# Reading an antibody interface with flagellar operon protein TIGR03826

Target, from Selenomonas (possibly one domain of the protein): MNGNLKNCPSCGKLFIAQPKQRLCMDCFEKQREEEERIIRYVNAHPEVTTLDEIAAGTGAEPKEILRMIHDSRLLQADREIRYPCESCGTLISRGRYCAGCMRDFKAGADRIG

Starting antibody Fv: VH: DVQLQESGPSLVKPSQTLSLTCSVTGDSITNNLWSWIRKFPGNRLEYMGYVNARGRTAYNPSLKSRISITRDTSKNQYYLDLNSVTTEDTATYYCANTLNGYWGQGTLVTVSA VL: DIVLTQSPATLSVTPGNSVSLSCRASQSITAFLHWYQQKSHESPRLLIKYTSTLMSGIPSRFSGSGSGTDFTLSINSVETEDFGMYFCQQSYVNYRTFGGGTKLEIK

Folding the sequences together gives this model.
């Protein structure tokens, strides 16, 4: 059984990584448990409407909540959690960018291209 | 309306523990994230740490060995303890829920022999 | 650590003119940047949340823009009540930080 010897970026422990394995197994399981905890919190609290409220209620890092939203791991269909547009900060409930920023990117690309 | 009020001593001797109380009305401290911030002479702000809705804390790394933030949910209060103070800890101390825009009035604590 | 560098340290302006205050982050914080005002002998006041969202009760002459590492607070037609300290703060990570502040003063 062979794999690449790596230091886990989360805990620093040496482990033998399988293909596409980023974390050691312990840290991978902790990450999955943390994500499940955050998902359960959001599902149990329909009154929570913003990323800031999720961070306050769970203690999760705001950047990690944003990553879960962008990876489609947190927001269920039609759940309206407000979070900032990645480019301008306008609060949105879908995607990475507000409609205005999407128009600006398209206009910039047309000008270049 | 959410209101926060700091209370505690205005003078503390070096090497002692600075202890402050934040009394919160208009919201439960089991909601949201409750912070301590201080303002030094010369108008520099320092985020000291917070306690979240579940009672978990996060601390400024430069203070981690000296700071403790605790709470009493039955009194709707949360607390700052800063150990082993020096004259460099002289500042105005605020309790706050910063991202909802709620701040106490601030209390000046002078550390002097 | 995420360091926020505000510039200029002091900005002198005649009332009626417009100004822009800069905040630069040492790494990308996407849009997790907030602006506070603090006048003498008062607590800080949240002006703008998440780069550009104006808080209720804050005059519309205040606006915010930027993303990633470069952020700007703009005040259109400065009024005498606007003089004081302005701070940026990031909430991208749990260890939050403030910028060093910009003093806005009468010219």
């Amino acid at each position: 059984m062979n794999g690449n010897l790596k230091n886990c970026p989360s805990c620093g422990k040496l482990f033998i990584a399988q293909p596409k394995q980023r974390l050691c197994m312990d840290c991978f399981e902790k990450q999955r448990e943390e994500e499940e905890r955050i998902i359960r919190y959001v599902n149990a609290h329909p009154e929570v409407t913003t990323l800031d409220e999720i961070a306050a209620g769970t203690g999760a890092e705001p950047k990690e909540i944003l990553r879960m939203i962008h990876d489609s791991r947190l927001l269920q269909a039609d759940r309206e959690i407000r979070y900032p547009c990645e480019s301008c900060g306008t609060l949105i409930s879908r995607g990475r960018y507000c409609a205005g920023c999407m128009r600006d990117f398209k206009a910039g690309a047309d000008r270049i291209g | 309306d959410v209101q926060l009020q700091e209370s505690g001593p205005s003078l503390v001797k070096p090497s002692q523990t600075l202890s402050l109380t934040c009394s919160v009305t208009g919201d439960s401290i089991t909601n949201n994230l409750w912070s301590w911030i201080r303002k030094f002479p010369g108008n520099r702000l320092e985020y000291m740490g917070y306690v979240n809705a579940r009672g978990r804390t996060a601390y400024n790394p430069s203070l981690k060995s000296r700071i403790s933030i605790t709470r009493d949910t039955s009194k709707n209060q949360y607390y700052l303890d800063l150990n082993s103070v020096t004259t460099e800890d002289t500042a105005t101390y605020y309790c706050a829920n910063t991202l909802n825009g709620y701040w106490g009035q601030g209390t000046l604590v002078t550390v002097s022999a | 650590d995420i360091v926020l560098t505000q510039s200029p340290a002091t900005l002198s302006v005649t009332p009626g003119n417009s100004v822009s205050l800069s905040c630069r982050a040492s790494q990308s914080i996407t849009a997790f940047l907030h602006w506070y005002q603090q006048k003498s002998h008062e607590s800080p006041r949240l002006l703008i949340k998440y780069t550009s969202t104006l808080m209720s009760g804050i005059p519309s002459r205040f606006s915010g823009s930027g993303s990633g590492t470069d952020f700007t607070l703009s005040i259109n037609s400065v009024e005498t009540e606007d003089f004081g300290m302005y701070f940026c703060q990031q909430s991208y990570v749990n260890y939050r930080t403030f910028g060093g502040g910009t003093k806005l003063e009468i010219k």

The site spans a helical region of the target, from Glu34 to Leu66, and a short stretch of strand and loop, Pro84 to Gly89. Residues are numbered sequentially along each chain, and the antibody's are marked VH or VL.

The structures here are computed, and every effect on binding is a prediction rather than a measurement. Each mutant is compared with the parent sequence, the best design up to that point.

## The CDR3 loops and CDR-L1

What does VL T30L + N94Y do? VL Thr30 rests on target Glu86, while VL Asn94 hydrogen-bonds to target Glu61 and the Gly59 backbone.

Result: The pair is predicted to destabilize the complex, and no reliable pose emerges. Tyrosine may fit poorly against this loop, but the two effects cannot be separated.

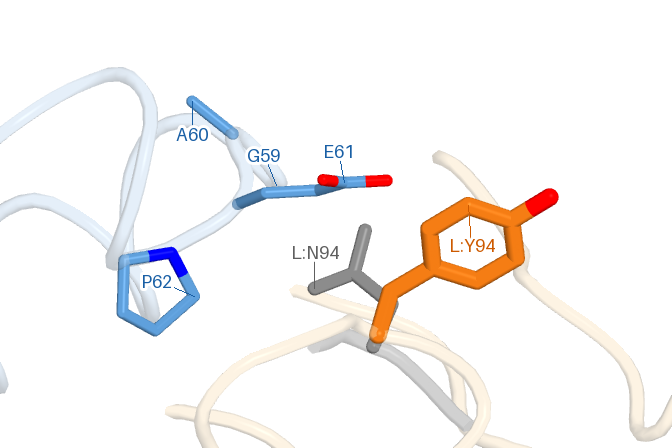
VL N94Y beside target Gly59 to Pro62, with the old side chain gray, the new one orange and target residues blue. In every panel, a dashed line is a polar contact in that particular model; the discussion ignores those that don't recur across predictions.

What about VH L99G + VL T30S? VH Leu99 lies against target Asp52, and VL Thr30 against Glu86.

Result: Destabilization is predicted, with the binding geometry uncertain. Both substitutions remove side-chain carbon, so either could cost packing.

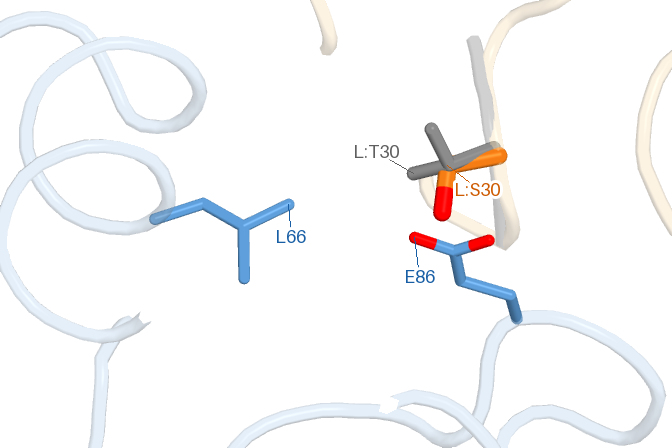
VL T30S with target Leu66 and Glu86.

How does VH L99Y fare, putting an aromatic ring where leucine meets target Asp52?

Result: It is predicted to destabilize the complex. Without a dependable pose, the contacts offer no explanation.

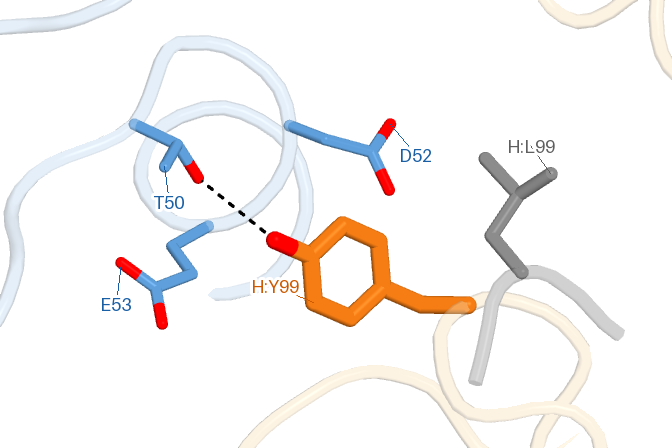
VH L99Y with target Thr50, Asp52 and Glu53.

## Around target Arg37 and Lys63

What happens with VH R54Y + VL V93R? VH Arg54 sits near the like charge of target Arg37, and VL Val93 touches target Lys63.

Result: The mutant is predicted to destabilize the complex and cannot be placed with confidence. It removes one pairing of positive charges but may create another at Lys63.

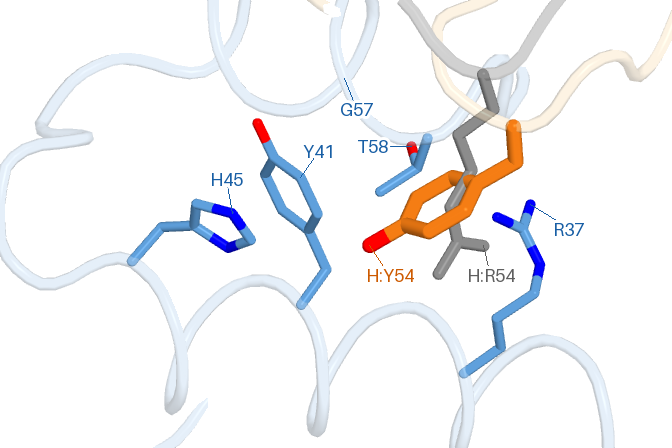
VH R54Y with target Arg37, Tyr41 and Gly57.

And VL V93T, which swaps one of the valine's methyl groups for a hydroxyl beside target Lys63?

Result: This is predicted to stabilize the complex and is carried forward. VL Thr93 still leans on Lys63, with no new hydrogen bond. A polar group of similar shape plausibly suits this charged neighborhood.

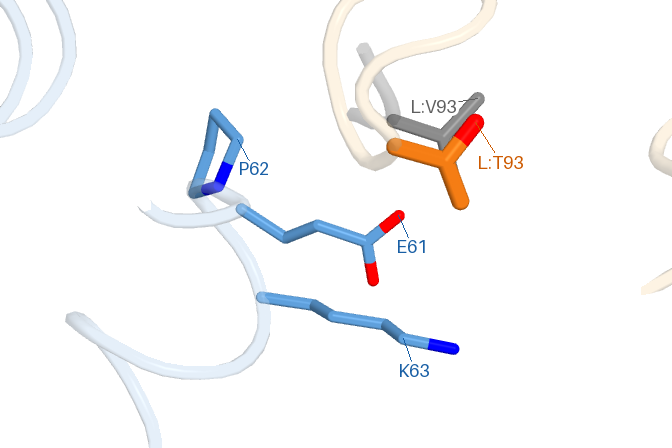
VL V93T with target Glu61, Pro62 and Lys63.

What does reversing a charge with VH R54E do? In the current parent sequence, VH Arg54 lies against target Tyr41.

Result: Stabilization is predicted, and the substitution joins the parent sequence. VH Glu54 contacts target Gly57. No salt bridge appears in this model, but an acid probably sits more comfortably near target Arg37.

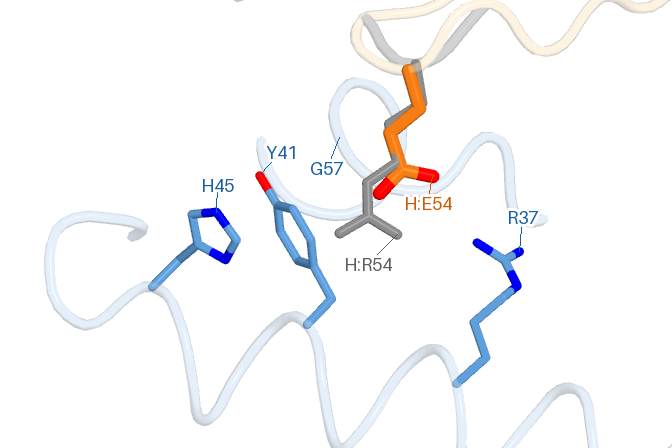
VH R54E with target Arg37, Tyr41 and Gly57.

## CDR-L2 and the surrounding loops

How does VL Y50F + N94I fare? VL Tyr50 hydrogen-bonds to target Asp52 and covers Pro84, Gly89 and Leu91. VL Asn94 bonds to target Gly59 and Glu61.

Result: The pair is predicted to destabilize the complex severely, leaving no trustworthy pose. Both side chains lose their hydrogen-bonding groups, and either loss could matter.

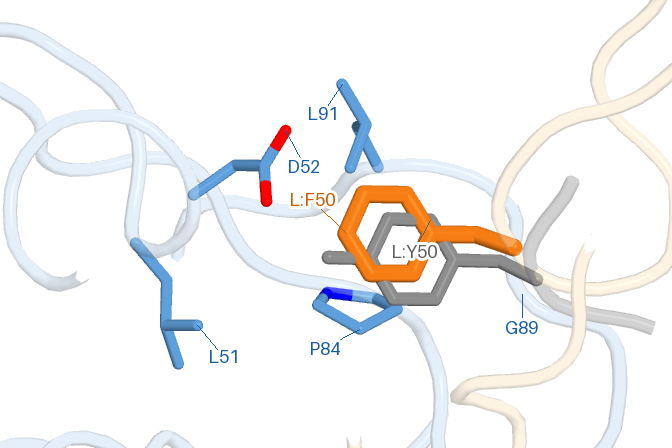
VL Y50F with target Asp52, Pro84, Gly89 and Leu91.

What about VL T51K + Y92W? VL Thr51 grazes target Cys88, while VL Tyr92 meets target Lys63 through packing and a backbone hydrogen bond.

Result: Together they are predicted to destabilize the complex. VL Lys51 packs on Cys88 and bonds to the target Ser87 backbone, and VL Trp92 reaches target Leu66. However, the bond to Lys63 disappears and VL Ser67 loses its packing on Ser87, losses that may outweigh the gains.

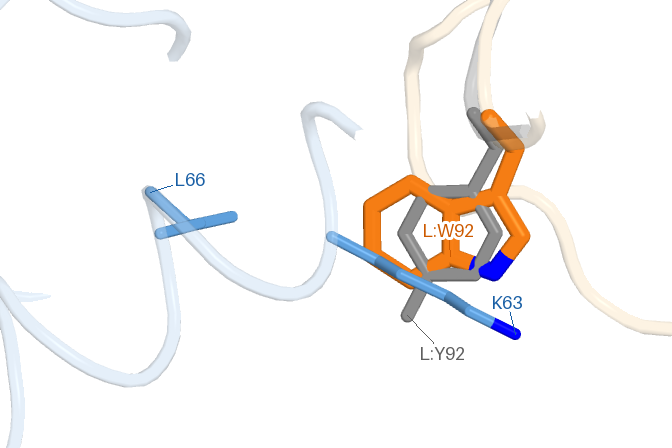
VL Y92W with target Lys63 and Leu66.

What follows from VH L33V + VL A31G? VH Leu33 sits on target Ala56, and VL Ala31 brushes target Cys85, Glu86 and Gly89.

Result: A large destabilization is predicted. VH Val33 still touches Ala56, but VL Gly31 no longer reaches Gly89, and VH Asn52 loses its bonds to the target backbone at Ala56 and Gly57. The smaller residues may let the loops shift.

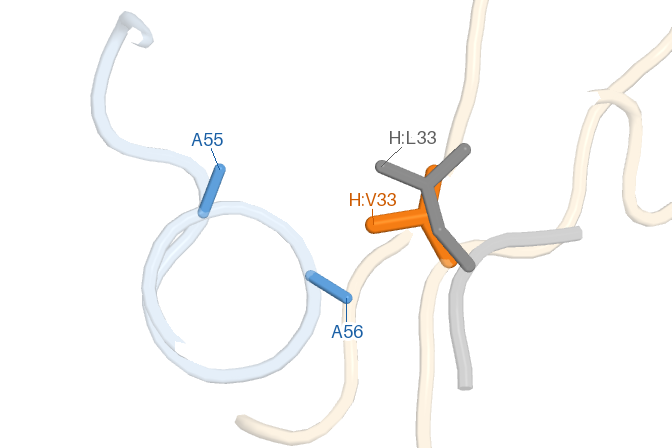
VH L33V with target Ala55 and Ala56.

Does VL T51V matter, given threonine's faint contact with target Cys88?

Result: Predicted stability is essentially unchanged, and the parent sequence stays. Valine packs more closely on Cys88, to no evident benefit.

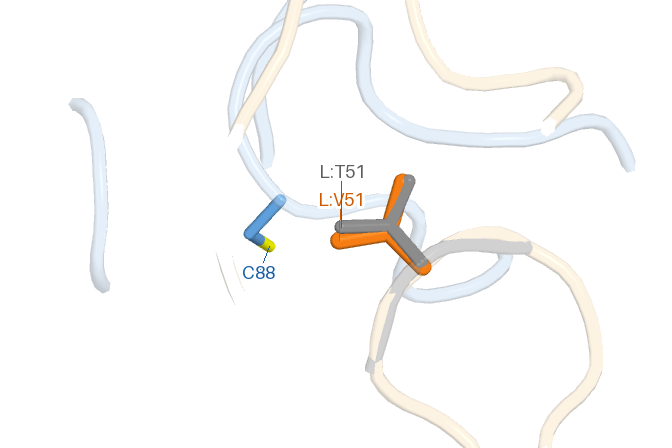
VL T51V with target Cys88.

What does VL Y50R do in place of the tyrosine that bonds to target Asp52 and packs on Pro84, Gly89 and Leu91?

Result: It is predicted to destabilize the complex strongly. VL Arg50 forms a salt bridge with Asp52, bonds to the Gly89 backbone and still touches Pro84 and Leu91, while VH Tyr50 gains contact with target Gly59. But VL Lys49 loses its own bridge to Asp52. Arginine probably displaces an existing partner while giving up the ring's flat surface.

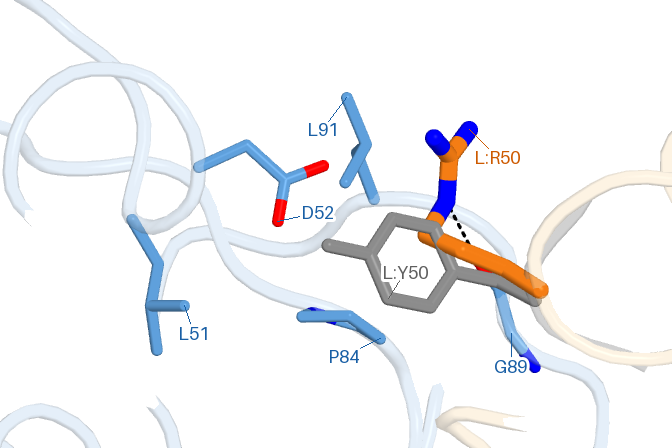
VL Y50R with target Asp52, Pro84, Gly89 and Leu91.

## Along the target backbone and its flanks

What is the effect of VL T93P, where threonine rests on target Lys63?

Result: The prediction is a sharp destabilization, with no credible pose. Proline may distort CDR-L3 between VL Tyr92 and Asn94, which both make backbone hydrogen bonds.

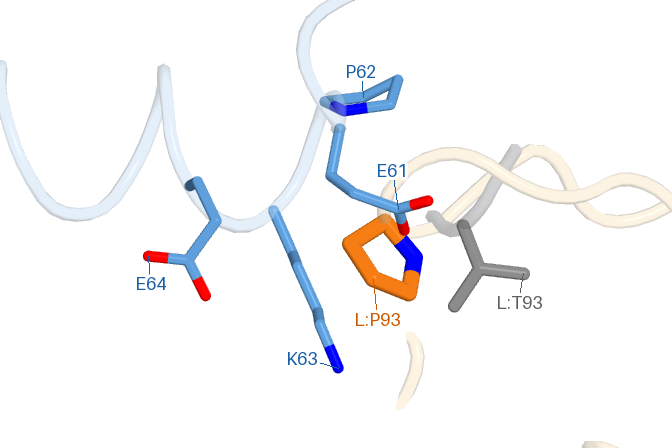
VL T93P laid onto the parent sequence's pose, with target Glu61 to Glu64.

How does VH N52A + VL A31S fare? VH Asn52 bonds to the target backbone at Ala56 and Gly57, and VL Ala31 only skims target Cys85, Glu86 and Gly89.

Result: The pair is predicted to stabilize the complex, and both are kept. VL Ser31 hydrogen-bonds to the backbone of Cys85 and Glu86. VH Ala52 makes only light contact, but VH Tyr50 settles on target Gly59, VH Ala53 packs on Gly57 and VH Glu54 bonds to its backbone. VL Asn94 loses its bond to Gly59. Either the new serine bonds or a closer CDR-H2 fit could explain the gain.

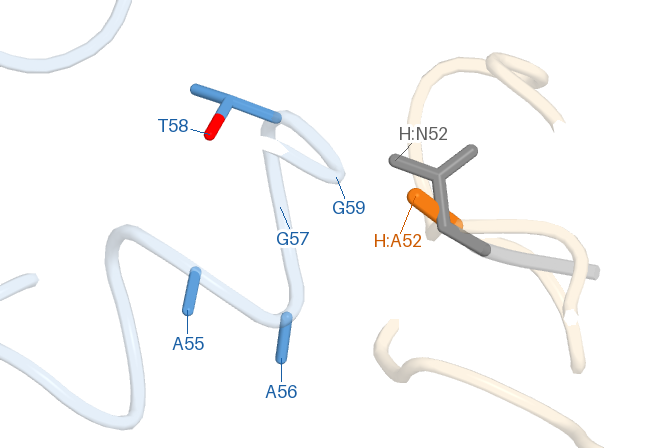
VH N52A with target Ala55 to Gly59.

What does VL T51V do in this new background, where threonine grazes target Ser87 and Cys88?

Result: Predicted stability again hardly moves, so it is not adopted. Valine just reaches Cys88, and VL Ser31 loses its backbone bond to target Glu86.

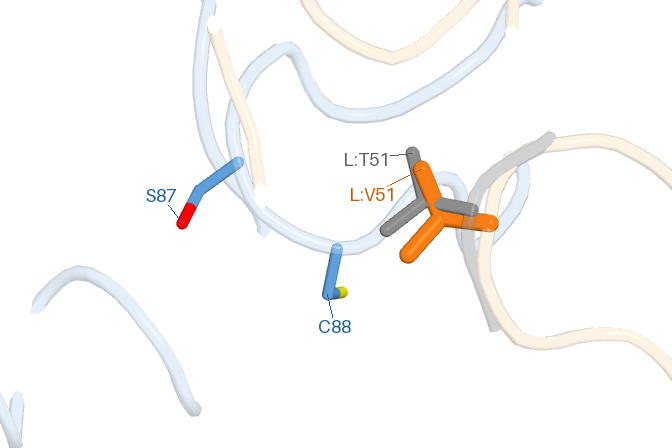
VL T51V with target Ser87 and Cys88.

What about VL T30L alone, replacing the threonine on target Glu86?

Result: No appreciable change is predicted, and threonine stays. Leucine keeps the contact. This points to VL N94Y as the liability in the earlier pair, although the background differs.

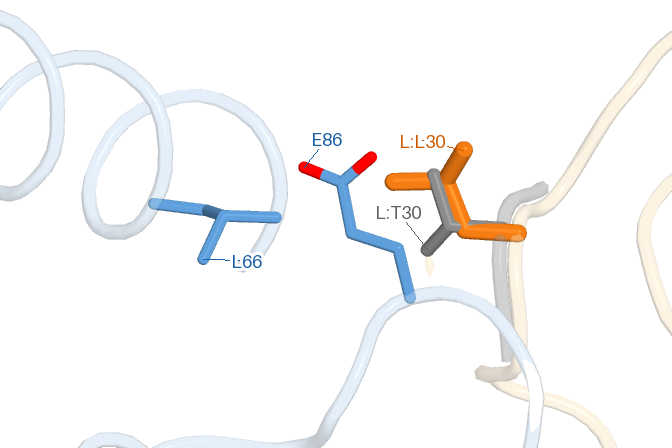
VL T30L with target Leu66 and Glu86.

And VL Y92W alone, at the tyrosine that packs against and bonds to target Lys63?

Result: The complex is predicted to be about as stable, so the parent sequence stands. Tryptophan retains the backbone bond and adds contact with target Leu66. The earlier paired loss may therefore owe more to VL T51K.

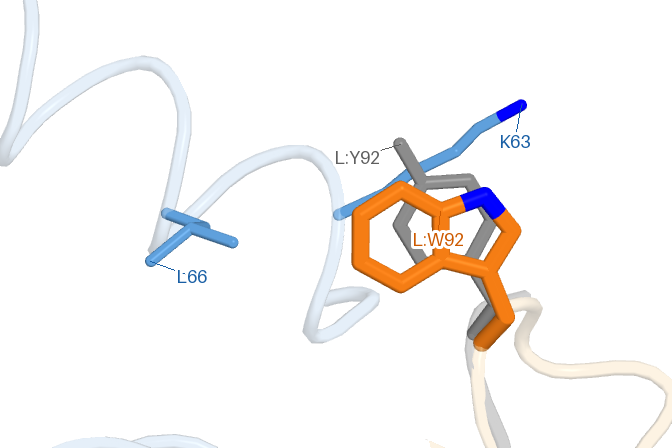
VL Y92W with target Lys63 and Leu66.

## What this target wants

The best design carries VH R54E + N52A and VL V93T + A31S: VH: DVQLQESGPSLVKPSQTLSLTCSVTGDSITNNLWSWIRKFPGNRLEYMGYVAAEGRTAYNPSLKSRISITRDTSKNQYYLDLNSVTTEDTATYYCANTLNGYWGQGTLVTVSA VL: DIVLTQSPATLSVTPGNSVSLSCRASQSITSFLHWYQQKSHESPRLLIKYTSTLMSGIPSRFSGSGSGTDFTLSINSVETEDFGMYFCQQSYTNYRTFGGGTKLEIK

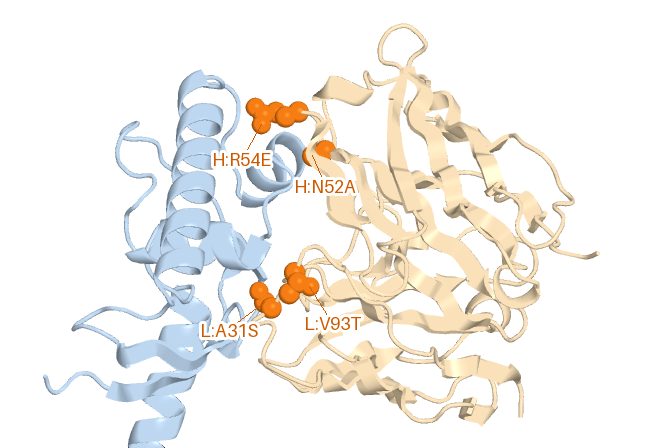
The final complex, with the target pale blue, the antibody pale orange and side chains that differ from the start as orange spheres.

This design is predicted to form a far more stable complex than the starting one, with a confidently modelled interface.

The predictions favor matched charges on the helical face: VH Glu54 bridges to target Arg37, VH Arg56 to Glu34, and VL Lys49 to Asp52. Aromatic rings supply the central packing. VL Tyr50 covers target Pro84 while bonding to Asp52, and VL Phe32, never varied, contacts target Leu51, Pro62, Leu66 and Pro84.

Near the target backbone, the models favor compact residues, with VH Ala52 and VL Ser31 supported as a pair. They prefer threonine at VL 93 and support keeping VL Asn94 and VH Leu33, though changes at those last two came only in pairs. VL 30, 51 and 92 tolerate leucine, valine and tryptophan respectively, without predicted gain.

The predictions argue against arginine at VL 50, proline at VL 93, tyrosine at VH 99, and probably positive charge facing target Arg37 or Lys63. An added contact is of little use if it disrupts one already there.